# A nanobody against KaiC, one side chain at a time

The surface this nanobody covers on a KaiC protein from Haloferacaceae is built from helices near the N-terminus, neighbouring strands and the C-terminal tail. It combines a hydrophobic patch with a scattering of charged side chains. Nothing here comes from a binding experiment: the structures and outcomes are all predictions.

Target sequence, possibly a single domain: METPVDDLTFSRSLSALKQRGSNLLVVGSAAETVRKAAARRFLGDGVGESRRRLFVFTDAAHTDTTIGSGPVTHGTTRVVTRETPTRGAAGVQQPSAATPTELPSSTQREEIEHRTVDSEQLGTLAWAIEQELSGFERDGGPFATGELRLCFDSLTPLLSTHDTPAVLRFLRAIGNRVRADSGMAHYHLPVARDDPAVDELAPLFDAVIELRLSDGRPEHRWILRDESFESDWLPL

Starting nanobody: QVQLQESGGGLVQAGGSLRLSCAVSGITVSFYDMYWYRQAPGKQRELVAIIFISGSTKYADSAKGRFTISRDNTKNTVYLQMDNLKPEDTAVYYCNASDFWDSYWGQGTQVTVSS

The predicted pose of the binder on its target:
């Protein structure tokens, strides 16, 4: 029987996060299709509103295809992809045939800037992200509240190849920049919510978003650290 | 494509009643917090009423006791019942569906209350 106060408090907490910029950790063992549905929702498709979207992919084999095949929204898109370093320094030679089709075709370059990072150093990745964010500002001016949308997919390769303090330092730097732009960033870590990595990383984030598939429907819920609140499950 | 279509506005004498409707397609109204806002000429848009996903409601002070927000999930429609209307209620009324990620607006419906 109770009170609209709890709903209002939750709504106010989320509004504050949107106004000051937010960094959200997205977890769950749900299938990739659920994570893609979440990213599309989190990147926003407000009719008539421009969004400036930065994708950061840390595994080139998992480059999100929704950029090229999903509904086209207004705004610009930039992509940073970290590739596994090649073995080219000492040895095995370059491909003998034509360069593979890794380069975008003319159909993709109009609204999408691509940057590839072929270093495992987090500093190089951080720099590349900063360059793309600065590029948005050069092209379109300062960000309006909630206009910048950042999708980081995923934290798994970072955690498997770097020590935790380095990853935390990297995430703090990116998160601070997102807040400075009043942006909304989400970072995928596709593990179960009770995985120890979630608790280890959660203090860097304003909230944890848990994903699931329930009766064929993708859902998410909010876990707000400051309020110790868990929301009901909400549709994606 | 998400669309919110308001209707039910018009001219009414002070003391009268109107029921506004917001027919929604492309999203499910019970999965969003649904809002009514209004904007009088020369004024900023102001909140009138909310119905949260849970079904609980909140009203602006100017509307409390006179207006009732409700939703019909089978028709995917949100309503604003407005009773005891006053000339100061004259405004364009907007339906809005919002969550953290997205906000969708209708085109508005004019309500004019004559004295």

Numbering is sequential along each chain, so it does not follow an antibody scheme.

At the start, the binder's CDR3 sets Phe100 and Trp101 against the hydrophobic patch, which includes the target's Leu24, Met184 and Trp222. CDR2 covers the helix carrying target Asp7 and Leu8, while CDR1 reaches Arg41 and Pro235. Each step changes the best design so far and is compared with it.

## Step 1: Lys58Met

Lys58Met underperforms in silico. The binder's Lys58, in CDR2, rests on target Leu8 with its positive charge close to Arg12. Methionine removes that charge, yet the variant has no reliable pose, so neutralising the position is evidently not enough. Lysine stays.

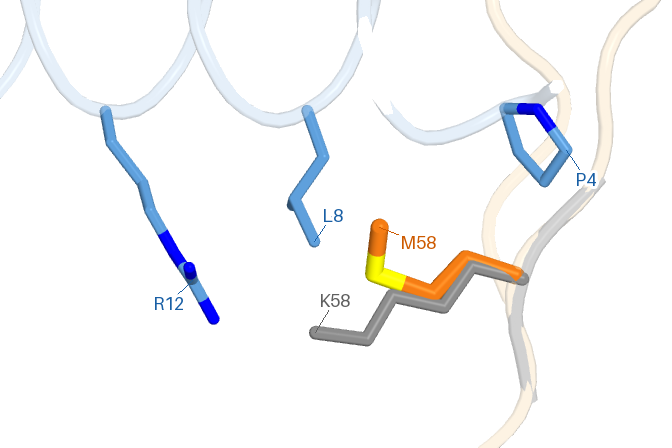
Lys58Met laid onto the earlier design's pose near Pro4, Leu8 and Arg12, with the old side chain gray, the new one orange and target residues blue. Only one of the repeated predictions is pictured each time, with dashes for its possible hydrogen bonds; the text counts only contacts that most of the models share.

## Step 2: Asp99Glu

Asp99Glu is expected to reduce affinity sharply. Asp99 in CDR3 forms a salt bridge with target Arg41. Glutamate keeps the charge but reaches one methylene further, and the complex can no longer be modelled with confidence. The longer side chain may fit this part of the loop poorly, and it is discarded.

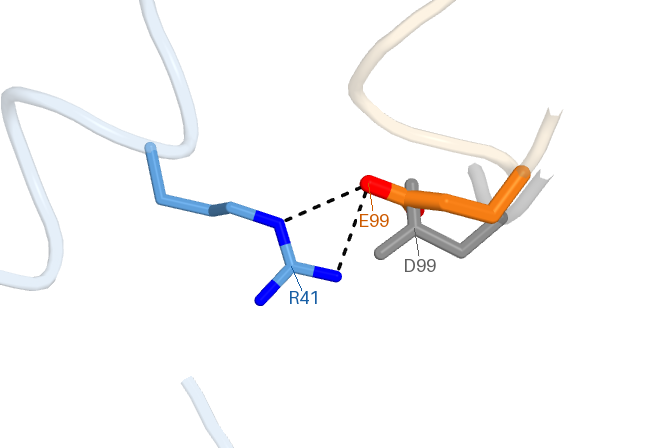
Asp99Glu beside target Arg41.

## Step 3: Trp101Phe

With Trp101Phe, the design underperforms in silico. The CDR3 tryptophan lies against target Leu24, Arg41, Phe42, Met184 and Trp222, and its backbone hydrogen-bonds to Arg149. The variant's placement is uncertain, but a smaller ring probably covers this broad surface less well. Trp101 remains.

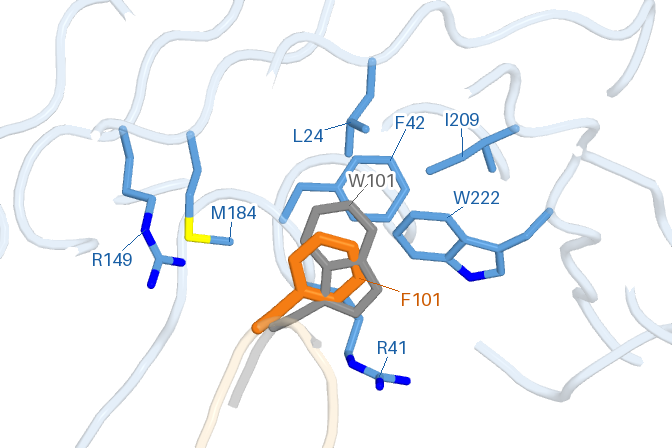
Trp101Phe among target residues including Leu24, Arg41, Phe42, Met184 and Trp222.

## Step 4: Ser56Pro

Ser56Pro is expected to reduce affinity and is dropped. The CDR2 serine hydrogen-bonds to target Asp7. Proline has neither a hydroxyl nor a backbone NH to donate, and it restricts the loop's shape. Either could explain why no clear binding mode emerges.

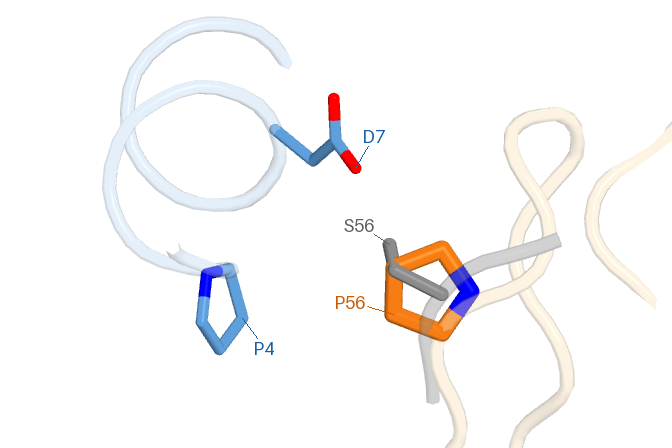
Ser56Pro near target Pro4 and Asp7.

## Step 5: Phe100Tyr

Phe100Tyr outperforms the starting design in silico. Like phenylalanine, tyrosine nestles against target Leu14, Leu17, Lys18, Met184 and Trp222, though it loses touch with Leu24. Its hydroxyl adds a hydrogen bond to Ser22. The gain probably comes from satisfying a polar group while keeping an aromatic ring in the patch. This becomes the best design so far.

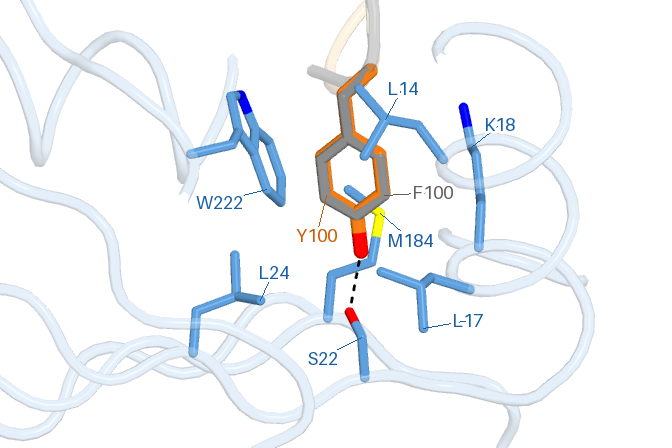
Phe100Tyr with target Ser22 and nearby residues including Leu14, Leu17, Lys18 and Trp222.

## Step 6: Tyr100Gly

A large reduction in affinity is expected from Tyr100Gly. Glycine gives up both the ring's packing and the bond to target Ser22, and it makes CDR3 more flexible. No dependable pose remains, as one might expect after losing an anchor. Tyr100 is kept.

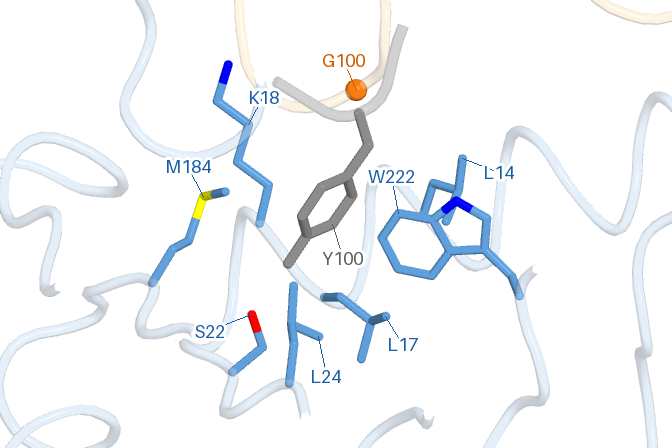
Tyr100Gly facing target residues including Leu14, Ser22, Met184 and Trp222.

## Step 7: Ser103Asp

Ser103Asp leaves predicted affinity about the same. This CDR3 serine has no lasting contact with the target, and aspartate only grazes Glu49. The position seems too peripheral for the added charge to matter, and the change is not carried forward.

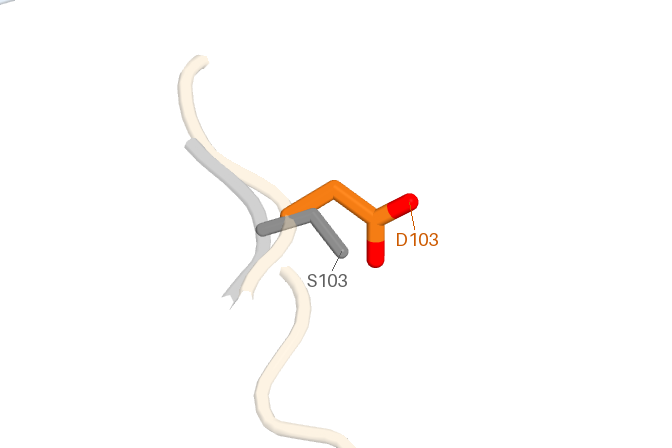
Ser103Asp, with no target residue close enough to be drawn.

## Step 8: Phe31Trp

Phe31Trp underperforms in silico, so phenylalanine stays. In CDR1, Phe31 leans on Pro235 in the target's tail. Tryptophan keeps that contact and also reaches Arg217. The contacts do not explain the loss, but they show that touching more of the target is no guarantee of improvement.

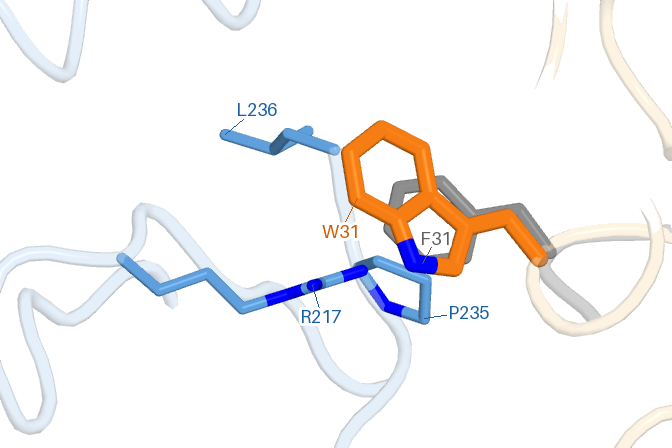
Phe31Trp next to target Arg217, Pro235 and Leu236.

## Step 9: Phe52Leu

The Phe52Leu variant underperforms badly in silico and is set aside. Phe52 in CDR2 lies across target Asp7 and Leu8, whereas the leucine variant cannot be placed reliably. Both side chains are hydrophobic, which suggests that the ring's size and flat face matter against this helix.

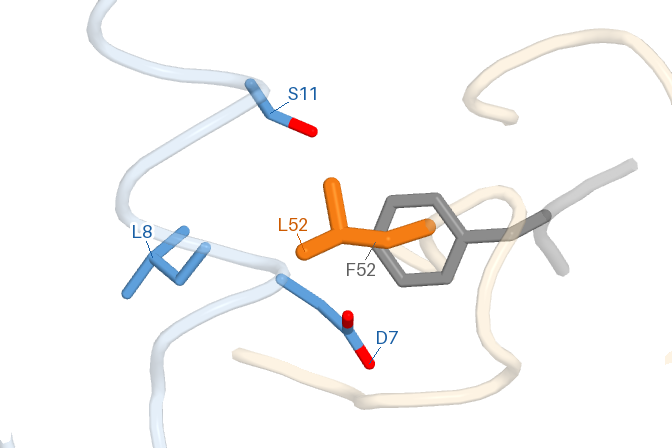
Phe52Leu by target Asp7, Leu8 and Ser11.

## Step 10: Tyr100Leu

Tyr100Leu is expected to reduce affinity substantially. Leucine could in principle suit the target's Leu14, Leu17 and Met184, but it is shorter than tyrosine and cannot hydrogen-bond to Ser22 through its side chain. Its pose is uncertain. Since phenylalanine does sit in this site, the missing ring is the likelier problem. Tyrosine remains.

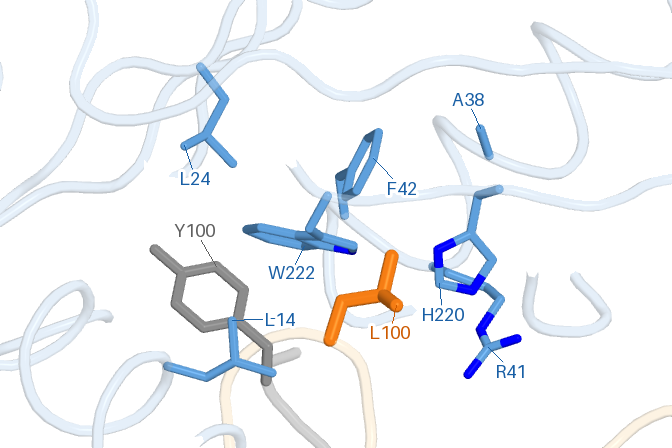
Tyr100Leu with target residues including Leu14, Leu24, Phe42 and Trp222.

## Step 11: Lys58Phe

Lys58Phe is expected to enhance affinity and is carried forward. Phenylalanine rests on target Leu8, as lysine does, and elsewhere the binder's Tyr104 regains a hydrogen bond to Asp45. Methionine also removes the charge without helping, so the benefit plausibly comes from laying a rigid ring on Leu8.

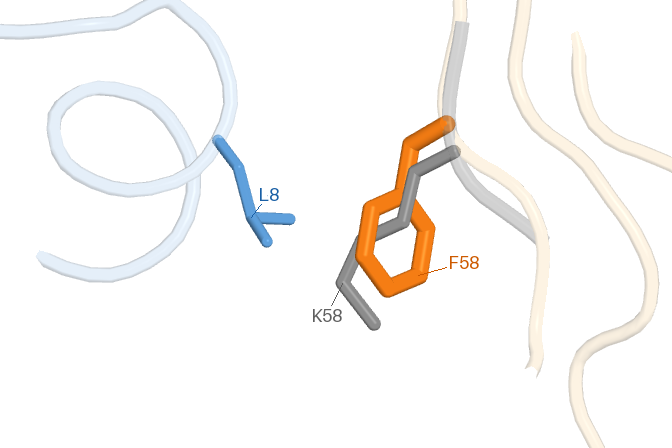
Lys58Phe against target Leu8.

## Step 12: Asp99Val

In silico, Asp99Val outperforms the best design so far and replaces it. The salt bridge to target Arg41 disappears, and valine makes no persistent target contact of its own.

Its neighbours shift, however. Binder Tyr100 picks up target Leu24 and Phe42 while giving up both its packing and its backbone hydrogen bond with Lys18, and binder Trp101 leaves Trp222. A compact, branched residue may shape CDR3 so that tyrosine sits better in the patch. Together with the glutamate result, this suggests that fit within the loop matters more here than charge.

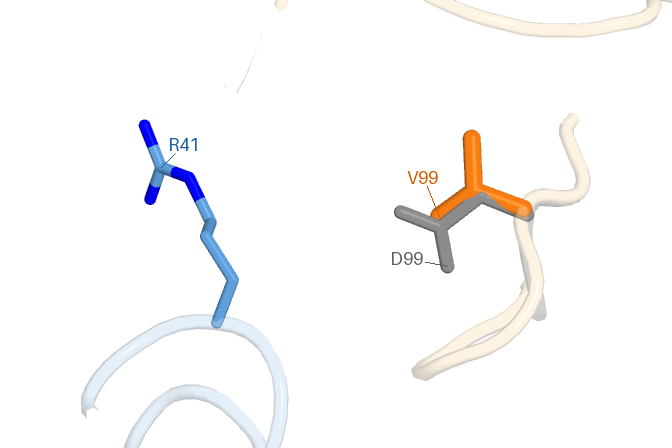
Asp99Val near target Arg41.

## Step 13: Tyr100Ser

Tyr100Ser underperforms by a wide margin in silico. Tyrosine now touches target Leu14, Leu24, Phe42, Met184 and Trp222 and still bonds to Ser22. Serine retains a hydroxyl, but has no ring to fill the site or carry that hydroxyl as far. The variant lacks a trustworthy pose and is dropped.

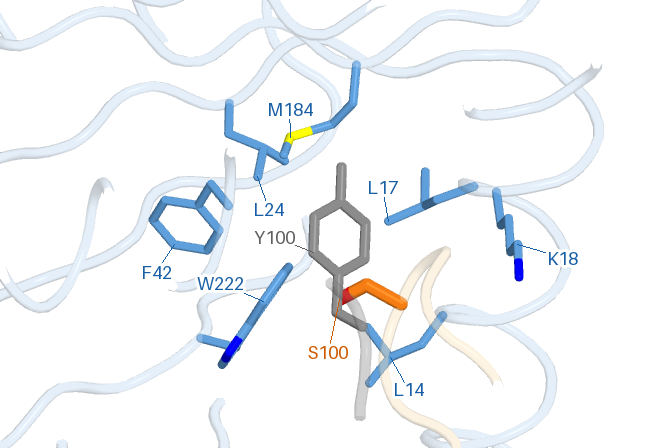
Tyr100Ser amid target residues including Leu14, Leu24, Phe42, Met184 and Trp222.

## Step 14: Tyr35Phe

Expected affinity is essentially unchanged by Tyr35Phe. Tyr35, in CDR1, hydrogen-bonds to target Ser11, which phenylalanine merely brushes. Meanwhile, binder Tyr100 recovers its packing on Lys18. Either the hydrogen bond is worth little or the two effects offset each other. Tyr35 is retained.

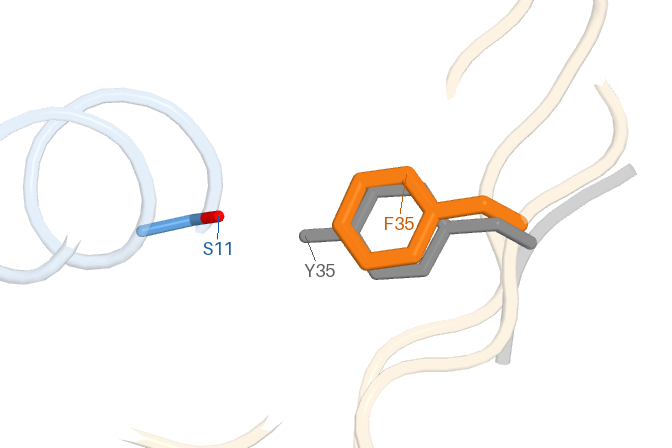
Tyr35Phe beside target Ser11.

## Step 15: Trp101Asp

Trp101Asp is expected to reduce affinity greatly. The indole now lies against target Arg41, Phe42 and His220, with the backbone still bonded to Arg149. Aspartate might pair with an arginine, but it removes a large packing surface, and no convincing pose results. As with phenylalanine, lost bulk is a likely cause, so tryptophan stays.

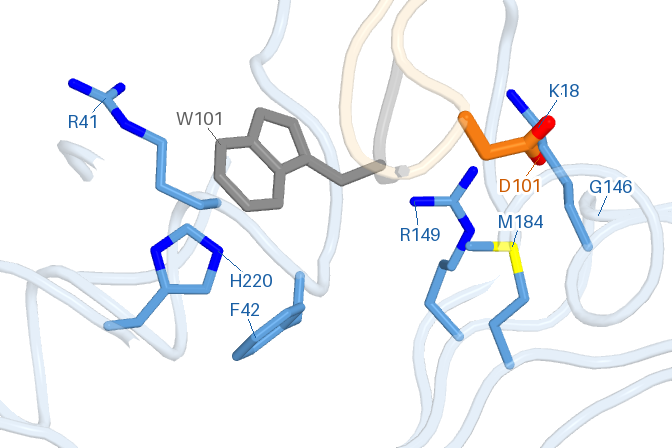
Trp101Asp laid onto the earlier design's pose, near target residues including Arg41, Phe42, Arg149 and His220.

## What this target wants from a binder

The best design overall is Lys58Phe/Asp99Val/Phe100Tyr. It far outperforms the start in silico, and its interface is predicted with confidence.

Final sequence: QVQLQESGGGLVQAGGSLRLSCAVSGITVSFYDMYWYRQAPGKQRELVAIIFISGSTFYADSAKGRFTISRDNTKNTVYLQMDNLKPEDTAVYYCNASVYWDSYWGQGTQVTVSS

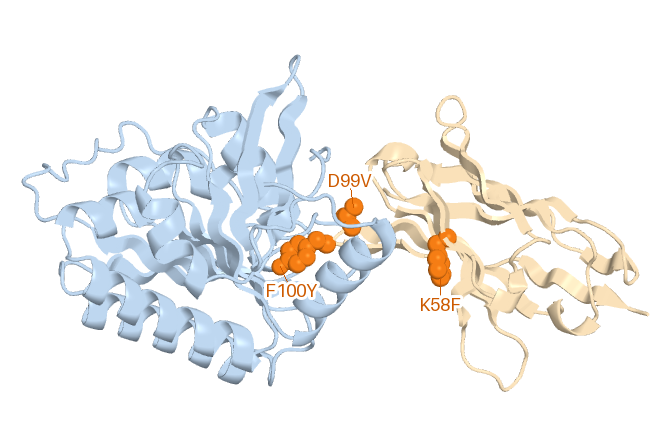
The final complex, with the target pale blue, the binder pale orange and the side chains that differ from the start as orange spheres.

The predictions favor aromatic anchors in CDR3. Position 100 does best with tyrosine, which packs into the hydrophobic patch and bonds to target Ser22; glycine, leucine and serine are all heavily disfavored. Position 101 prefers tryptophan to the smaller residues tried. Just before them, at 99, valine beats either acid despite forming no salt bridge.

Against the target's Asp7 and Leu8 helix, the models favor phenylalanine at binder positions 52 and 58, and serine over proline at 56. Phe31 suits the target's tail better than tryptophan does, while the changes at 35 and 103 make little difference. The final model also has binder Ser54 bonded to Asp7, Ile53 on Leu234 and Asp102 paired with Arg51, though none of these is tested. Above all, the predictions argue against shrinking the rings at 52, 100 and 101.